Side-chain changes in an antibody Fv modelled against an archaeal muconolactone isomerase domain

The site on this archaeal muconolactone isomerase domain-containing protein poses a mixed chemical problem. Nonpolar helix and strand side chains lie among lysines, an arginine, glutamates and exposed loop backbone, so an antibody must cover greasy surface without leaving buried polar groups unpaired. All structures and effects described here are computational predictions, evaluated at the interface rather than measured.

Target sequence: MARFLILWRVDTMKVPESPEEQMTLSTKLMNMVKEDLKRGMLDWGGFVGGHVGYAIAEGTEQEIALALAKYSPYIKFKVNPVLSVSQVDEIMKAMSKA

Starting Fv: VH: QVQLQQPGADLVRPGVSVKLSCKASGYISEDDKMNWVKQRPGQGLEWIGMINLDDGLTRLSQKFKDKATLTVDKSSSTAYMQLSSPTSEDSAVYYCARSSGDNLAFEYWGQGTLVTVSA VL: DIVLTQSPASLTVSLGQRATISCRASKSFSFFGFSTVEWYQQKPGQPPKLLIYRTSTLQSGIPARFSGSGSRTDFTLTINPVEADDVATYYCQQVLAGLYTFGGGTKLEIK

Backbone model:
């Protein structure tokens, strides 16, 4: 299991050009985000402007990839494994004993 | 350092398609877009459209959908805009400008190409 | 399509005074929030230069006397104090539904 910082962005080339269709899509995608938060996603946030943001989740690489696939093709992701404070602390303790 | 290189001028006969180039130097990521902007003498800026530099997908303003065609050559990092059936209304400076997936603003601009459609 | 209405079309101020340029958008939503604007400065014979993005964030290398504010449909560029180097045309820009639109421009002059 690992923790991931997921950077999301709206793919402006793949979303509908119609404002009405885009609002329908953004509402659908936001409901999917709310479902992911209920299922254990740790955090989600958007930058001002509504096209870019982040999420925090834990799982295997396969679990994360599957959870993100449902947002295709509208949302692109950069997925970064990260260390928690406790993991960093463990590494620093190990380095001082070496 | 990102730089966008455009030819300074192009003289075009009416009705003869012209293809403008914009060569990007420096780092290019998968979400970088090249935008094209028209400015007639003494007039404001008009957005023509954009092309994703990685996969070549395009989005054009409605006004230019039948006028402009955007392409990219990834191997040379060069974006192109073709103007079909030019008229005197197409005489303008054409800028390329780069935006990224993280920042939708046009941070880097070419110097512009002056297109003159002769009689 | 988005319509951006800039006012005034032309503005003359004295050195050291405040200049205020308005940009009004015909629509306010952006995918997961409210839309923002960008501001550009253009001097004759030059390409535009980015001043402010996301309504109020100052671009690197731009003097702090430039500021942006606004929300939803009403946005403002403020230059305070105005200096001689600020003689230029200013454009607002917005992206909505993957489509960009520029305002009509505001020419700033110093008397």
């Amino acid at each position: 299991m690992a923790r991931f910082l997921i950077l999301w962005r709206v793919d402006t080339m793949k979303v509908p050009e119609s404002p009405e269709e885009q609002m329908t899509l953004s509402t659908k995608l936001m409901n999917m985000v709310k479902e992911d938060l209920k299922r254990g996603m740790l955090d989600w946030g958007g930058f001002v402007g509504g096209h870019v943001g982040y999420a925090i989740a834990e799982g295997t690489e396969q679990e994360i990839a599957l959870a993100l696939a449902k947002y295709s093709p509208y949302i692109k992701f950069k997925v970064n494994p990260v260390l928690s404070v406790s993991q960093v602390d463990e590494i620093m303790k190990a380095m001082s004993k070496a | 350092q990102v730089q966008l290189q455009q030819p300074g001028a192009d003289l075009v006969r009416p009705g003869v398609s012209v293809k403008l180039s914009c060569k990007a130097s420096g780092y290019i990521s998968e979400d970088d877009k090249m935008n094209w902007v028209k400015q007639r003498p003494g007039q404001g800026l008009e957005w023509i459209g954009m092309i994703n530099l990685d996969d070549g997908l395009t989005r054009l303003s409605q006004k230019f959908k039948d006028k402009a065609t955007l392409t990219v050559d990834k191997s040379s990092s060069t974006a192109y805009m073709q103007l079909s059936s030019p008229t005197s209304e197409d005489s303008a400076v054409y800028y390329c400008a780069r935006s990224s997936g993280d920042n939708l603003a046009f941070e880097y601009w070419g110097q512009g190409t002056l297109v003159t459609v002769s009689a | 399509d988005i319509v951006l209405t800039q006012s005034p079309a032309s503005l003359t101020v004295s050195l050291g005074q405040r200049a205020t340029i308005s940009c009004r958008a015909s629509k306010s939503f952006s995918f997961f929030g409210f839309s923002t604007v960008e501001w550009y400065q253009q001097k004759p014979g030059q390409p535009p230069k980015l001043l402010i993005y996301r309504t109020s964030t100052l671009q690197s290398g731009i003097p702090a006397r430039f500021s942006g504010s606004g929300s939803r449909t009403d946005f403002t560029l403020t230059i305070n104090p105005v200096e001689a180097d600020d003689v230029a045309t200013y454009y607002c820009q917005q992206v909505l539904a993957g489509l960009y639109t520029f305002g009509g421009g505001t020419k700033l002059e110093i008397k």

Numbering is sequential along each chain. Antibody residues are marked heavy or light, and all others belong to the target. Each design is built on and compared with the current lead, initially the starting Fv.

The first design combines heavy D31N+G101N with light F31L+F32Y. Heavy Asp31 forms salt bridges with Arg9 and Lys76, heavy Gly101 grazes Arg9 and Val52, and both light phenylalanines lie against Val10, Ser26 and Leu29. Predicted binding is far weaker, with no reliable placement of the antibody. Lost charge pairing and altered aromatic packing are both plausible causes.

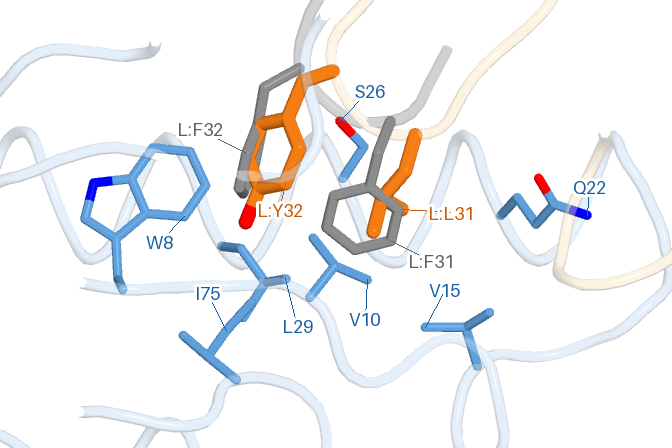
Light F31L+F32Y near Trp8, Val10, Ser26 and Leu29, with old side chains gray, new ones orange and target residues blue. Each close-up shows one of several predicted models, with close polar atoms joined by dashes; the text goes by what most predictions agree on, which may be fewer bonds.

Heavy R59Y replaces a CDR-H2 arginine that hydrogen-bonds to the backbone of Thr12, Met13 and Val15 and pairs with Glu17. The change is strongly disfavored by the calculation, which yields no trustworthy complex. Tyrosine probably fails to substitute because it has neither the positive charge nor the multiple hydrogen-bond donors of arginine.

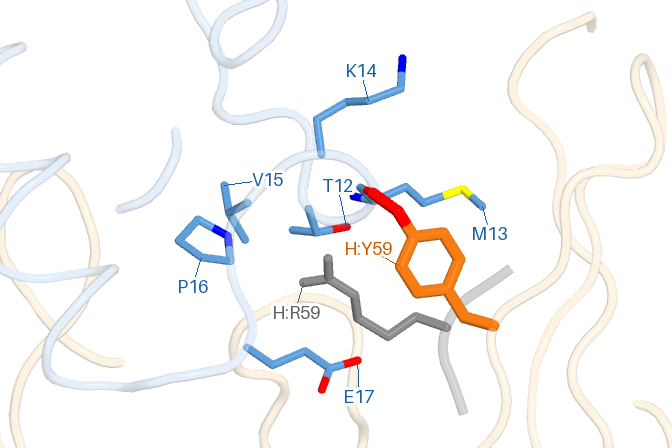
Heavy R59Y beside the target loop from Thr12 to Glu17.

In light F29Y+S30D+R54F+L96P, the outgoing light Phe29 rests on Met23 and light Ser30 hydrogen-bonds to Gly49 and His51. Light Arg54 skims Val48, and light Leu96 has no steady contact. This design is predicted to bind better and becomes the current lead. Light Phe54 now covers Val48 and Gly49, while the other new residues touch only lightly and several hydrogen bonds disappear. Added nonpolar packing may outweigh those losses, though no single change can be credited.

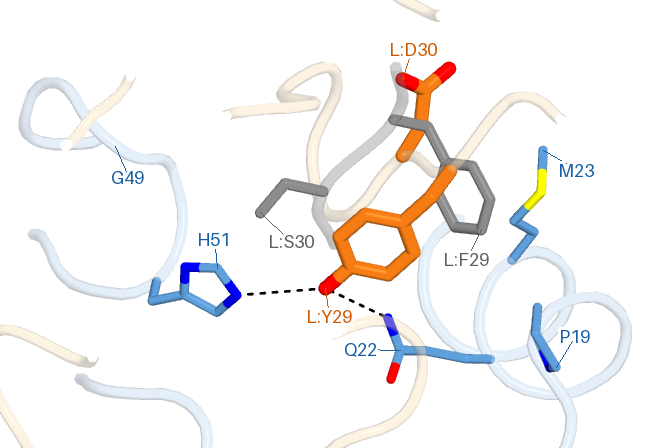
Light F29Y+S30D near Pro19, Gln22, Met23, Gly49 and His51.

Heavy T58I accompanies light F31T+G98Q+L99H. Light Phe31 contacts Val10, Gln22 and Ser26, light Leu99 meets Glu17, and heavy Thr58 and light Gly98 merely brush the target. Predicted binding falls sharply, and the complex cannot be modelled with confidence. Threonine may cover too little of the phenyl ring's footprint, or glutamine may crowd the glycine position.

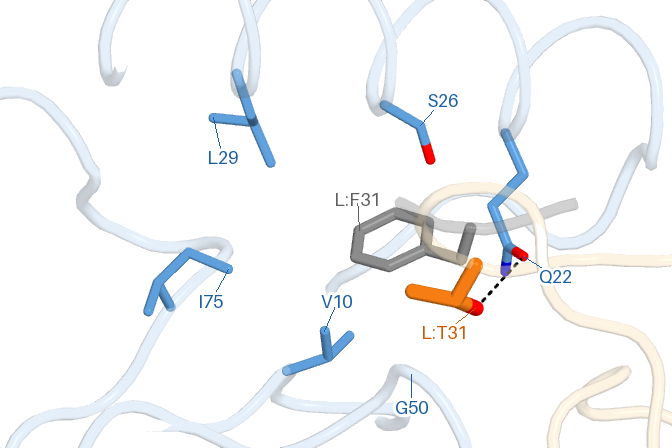
Light F31T among Val10, Gln22, Ser26 and Leu29.

Next come heavy M50H+L104Y and light Y29H+A97Y. Heavy Met50 touches Thr12 and Met13, heavy Leu104 touches Thr12 and His51, and light Tyr29 grazes Gln22. Light Ala97 lies along Glu17, Ser18 and Pro19, with a backbone hydrogen bond to Gln22. The set is predicted to weaken binding greatly and gives no dependable pose. Three aliphatic side chains become rings, which may overfill the interface.

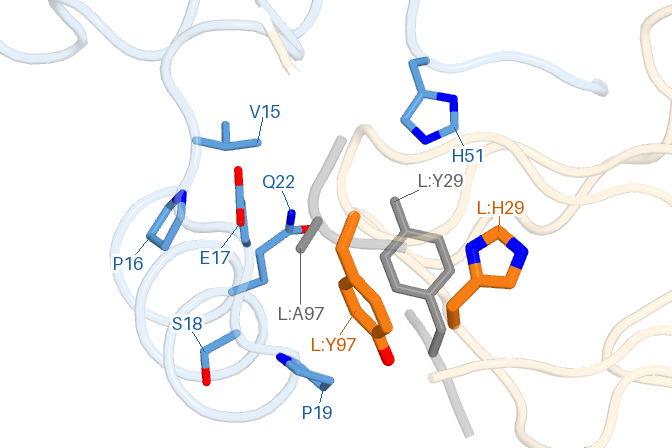
Light Y29H+A97Y near Glu17, Ser18, Pro19 and Gln22.

Light A97K alters only that CDR-L3 alanine beside Glu17 and Gln22. The calculation strongly disfavors it and finds no credible binding arrangement. Although lysine could in principle pair with Glu17, its long, charged side chain seems poorly suited to a position so close to the target.

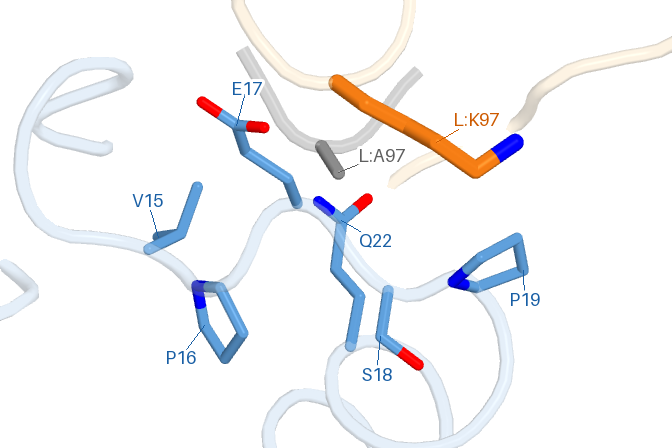
Light A97K beside the segment from Val15 to Pro19, and Gln22.

Light F31L+V37I+P96V+L99F changes the ring on Val10, Gln22 and Ser26, a valine with no steady contact, a proline skimming Pro19 and Gln22, and the leucine on Glu17. Predicted binding is weaker. Light Leu31 keeps its neighbors and adds Val15, and light Phe99 still meets Glu17. Heavy Arg59, however, loses its hydrogen bond to Met13 and its packing against Glu17, suggesting an indirect cost.

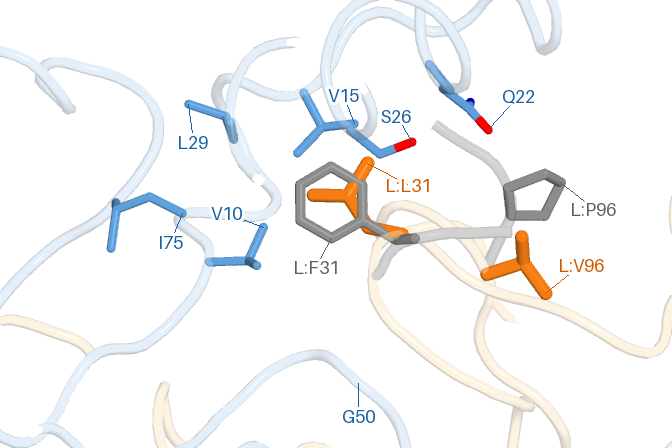
Light F31L+P96V, with Val10, Val15, Gln22 and Ser26.

Heavy L57E replaces a leucine in glancing contact with Met13 and Lys14. Predicted binding is essentially unchanged, and the current lead stays. The glutamate lies against Met13 and forms a salt bridge with Lys14, but the cost of stripping water from the charges may cancel that benefit.

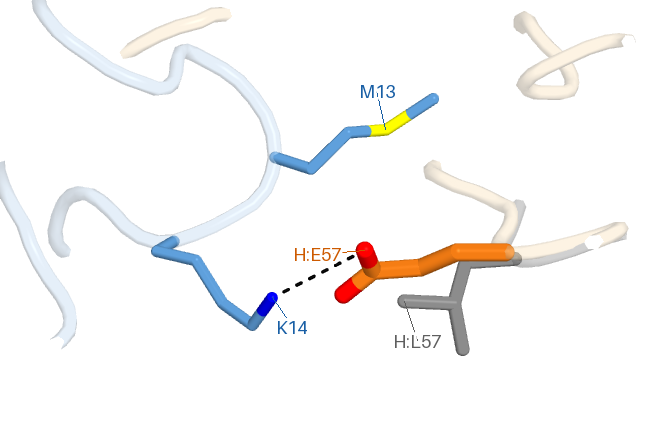
Heavy L57E beside Met13 and Lys14.

Heavy D31N+G101F is paired with light Y29N+F32V. The changes affect the salt bridges to Arg9 and Lys76, the glycine near Arg9, the tyrosine grazing Gln22, and a ring set against Trp8, Leu29, Met30 and Ile75. This design is predicted to bind much worse, and its orientation is uncertain. Neutralizing heavy Asp31 and shrinking light Phe32 could each contribute.

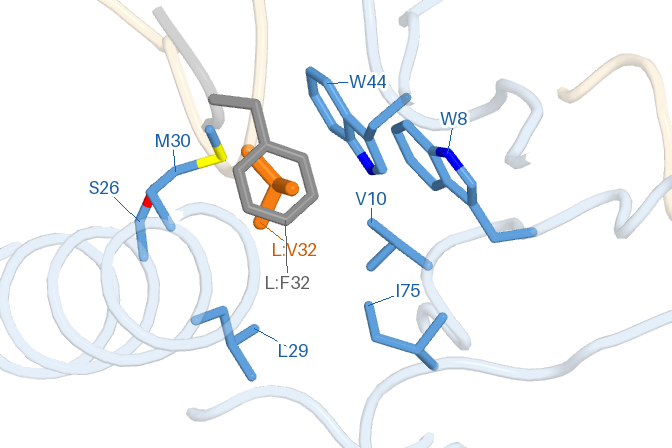
Light F32V among Trp8, Leu29, Met30, Trp44 and Ile75.

Heavy L104V with light F32P+F54V+P96V replaces the leucine on Thr12 and His51, the ring on Trp8 and Met30, the ring on Val48 and Gly49, and the proline near Pro19. Together they are predicted to diminish binding. Light Val96 gains packing against Pro19, but heavy Val104 loses Thr12, light Val54 loses Val48, and light Pro32 hardly reaches the target. The smaller side chains probably bury too little surface.

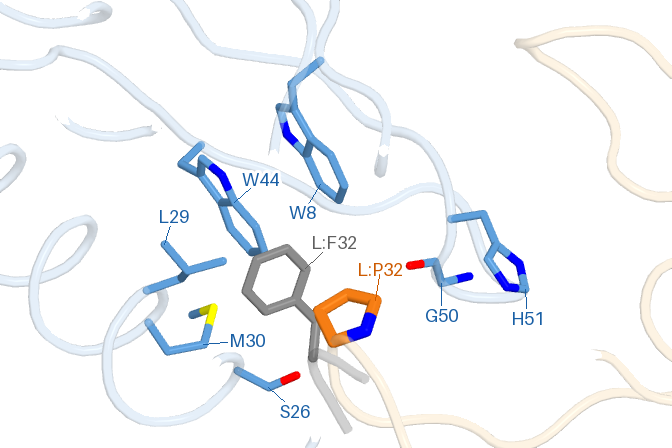
Light F32P near Trp8, Met30 and Gly50.

Heavy K33N+L57E+T58S is combined with light L99M. Heavy Lys33 rests on Met13, heavy Leu57 and Thr58 brush the same residue, and light Leu99 contacts Glu17. Predicted binding is stronger, making this the current lead. Heavy Glu57 again pairs with Lys14, heavy Asn33 sits loosely by Thr12 and Met13, light Met99 retains Glu17, and light Tyr29 settles onto Pro19 and Met23. Since heavy L57E alone is neutral, the gain appears to need at least one companion change, perhaps removal of the lysine charge beside Met13.

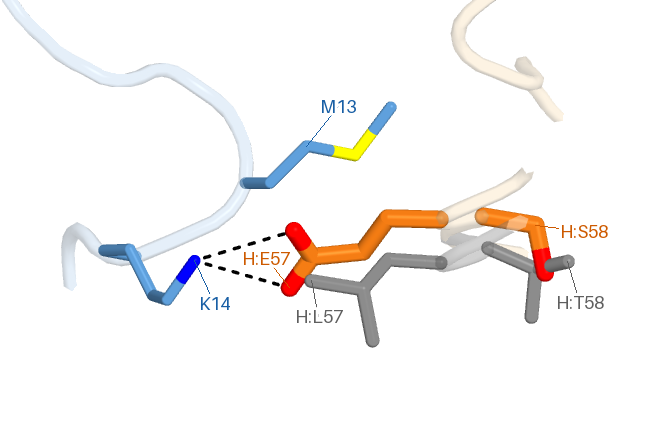
Heavy L57E+T58S beside Met13 and Lys14.

Heavy E30D+M50Y+L104Y comes with light A97Y. Heavy Glu30 pairs with Lys78, heavy Met50 and Leu104 both touch Thr12, and the light Ala97 backbone bonds to Gln22. The combination is heavily disfavored by the calculation, with no well-defined complex. Three new tyrosines may again demand more room than is available.

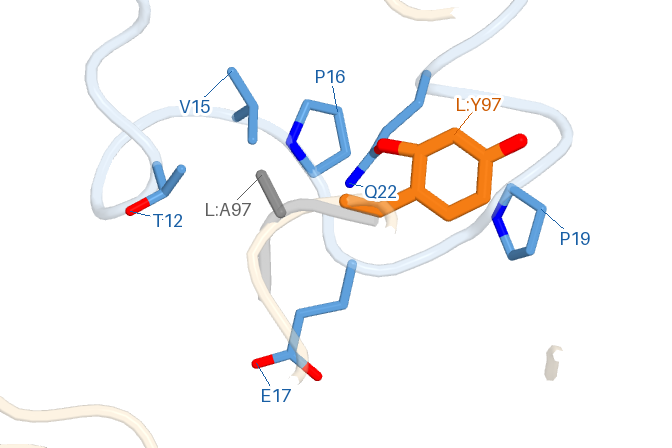
Light A97Y near Thr12, Val15, Glu17 and Gln22.

Heavy E30W with light F31W+F54Y+A97S alters the Lys78 salt bridge, the rings on Val10 and Val48, and the alanine bonded to Gln22. The design is predicted to bind worse. Both new light-chain rings reach His51, light Ser97 bonds to the Ser18 backbone, and heavy Trp30 lies against Lys76. These additions may not repay the lost salt bridge and a lost backbone hydrogen bond from heavy Gly101 to Arg9.

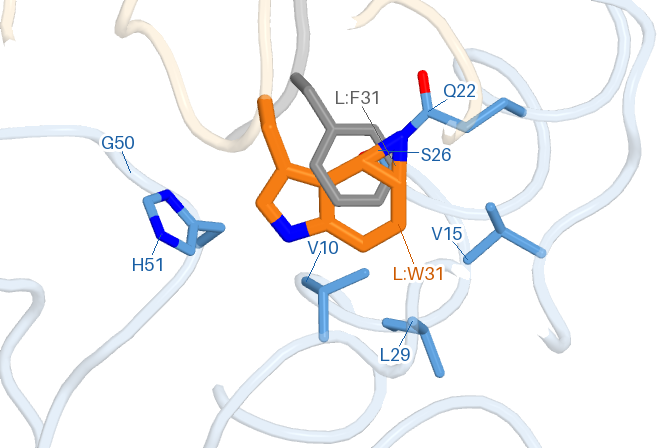
Light F31W among Val10, Gln22, Ser26, Leu29 and His51.

Light Y100T changes a CDR-L3 tyrosine that has no steady contact with the target. It is predicted to boost binding and is carried into the current lead. The threonine makes no steady contact either, so the contacts do not explain the result; an effect on loop shape is possible.

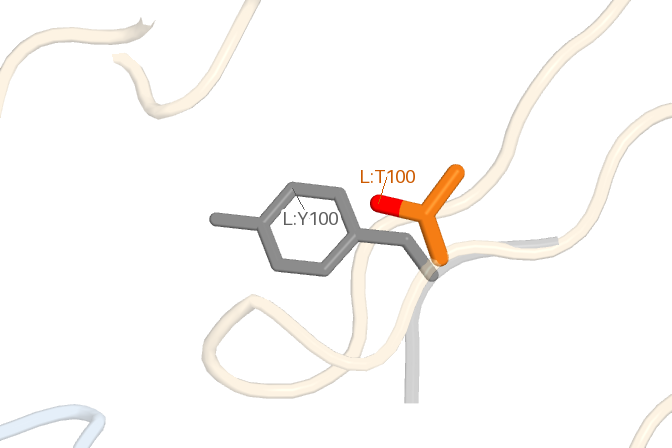
Light Y100T, with no target residue near enough to be drawn.

Light D30G removes a CDR-L1 side chain that only grazes Met23. This is predicted to weaken binding. Light Pro96 loses Pro19, although light Phe31 gains Val15 and Leu29 and heavy Asp31 gains Lys78. These mixed shifts offer no clear explanation, but glycine may loosen the loop carrying light Phe31 and Phe32.

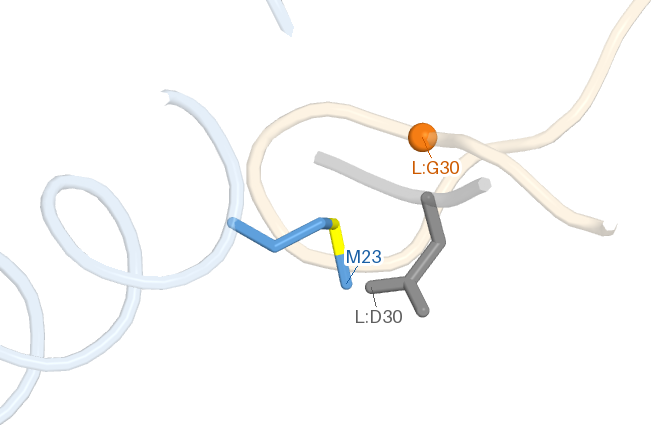
Light D30G near Met23.

Heavy S58G joins light D30L+F32Q+A97Y. Heavy Ser58 brushes Met13, light Asp30 brushes Met23, and light Ala97 skims Thr12, Val15 and Gln22. Light Phe32 nestles among Trp8, Ser26, Leu29, Met30, Trp44 and Gly50. Predicted binding is much weaker. Light Gln32 keeps a backbone hydrogen bond to Ser26 but packs only against Met30, while light Tyr97 contacts Val10, Gln22, His51 and their neighbors. Losing the aromatic packing is a likely cost, and the tyrosine's bulk may add another.

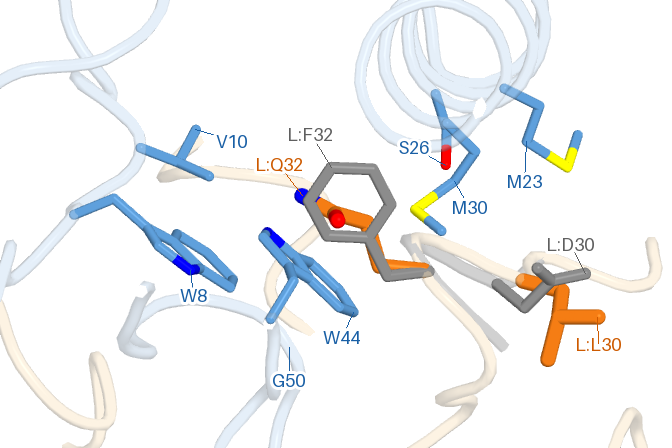
Light D30L+F32Q near Trp8, Met23, Ser26, Met30 and Trp44.

The best design overall carries heavy K33N+L57E+T58S and light F29Y+S30D+R54F+L96P+L99M+Y100T. It is predicted to bind far better than the starting Fv, with a confidently modelled interface.

Final Fv: VH: QVQLQQPGADLVRPGVSVKLSCKASGYISEDDNMNWVKQRPGQGLEWIGMINLDDGESRLSQKFKDKATLTVDKSSSTAYMQLSSPTSEDSAVYYCARSSGDNLAFEYWGQGTLVTVSA VL: DIVLTQSPASLTVSLGQRATISCRASKSYDFFGFSTVEWYQQKPGQPPKLLIYFTSTLQSGIPARFSGSGSRTDFTLTINPVEADDVATYYCQQVPAGMTTFGGGTKLEIK

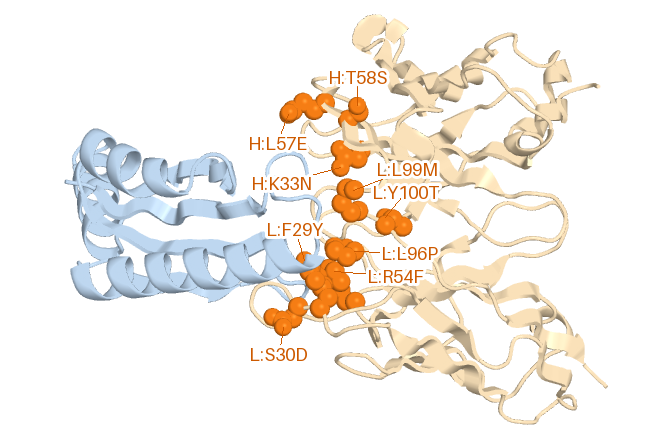
The final complex, with the target pale blue, the antibody pale orange and side chains that differ from the start as orange spheres.

The predictions favor a heavy chain that supplies matching charges and a light chain that supplies aromatic packing. The clearest preference is for arginine at heavy 59, engaging Glu17 and the loop backbone. Aspartates at heavy 31 and 102 meet Arg9, the former also reaching Lys76, and aliphatic residues at heavy 50 and 104 cover Met13, Thr12 and His51. Phenylalanines at light 31 and 32 span Val10, Trp8 and the helix from Gln22 to Met30, and another at light 54 covers Val48 and Gly49. Support for most of these choices comes from modelled contacts and combined changes.

Single changes favor alanine over lysine at light 97, aspartate over glycine at light 30, and threonine over tyrosine at light 100. The calculations argue against designs that put bulk at light 97, rings at heavy 50 and 104, or small or polar residues in place of the CDR-L1 phenylalanines at light 31 and 32. An extra salt bridge or broader contact does not by itself ensure stronger predicted binding.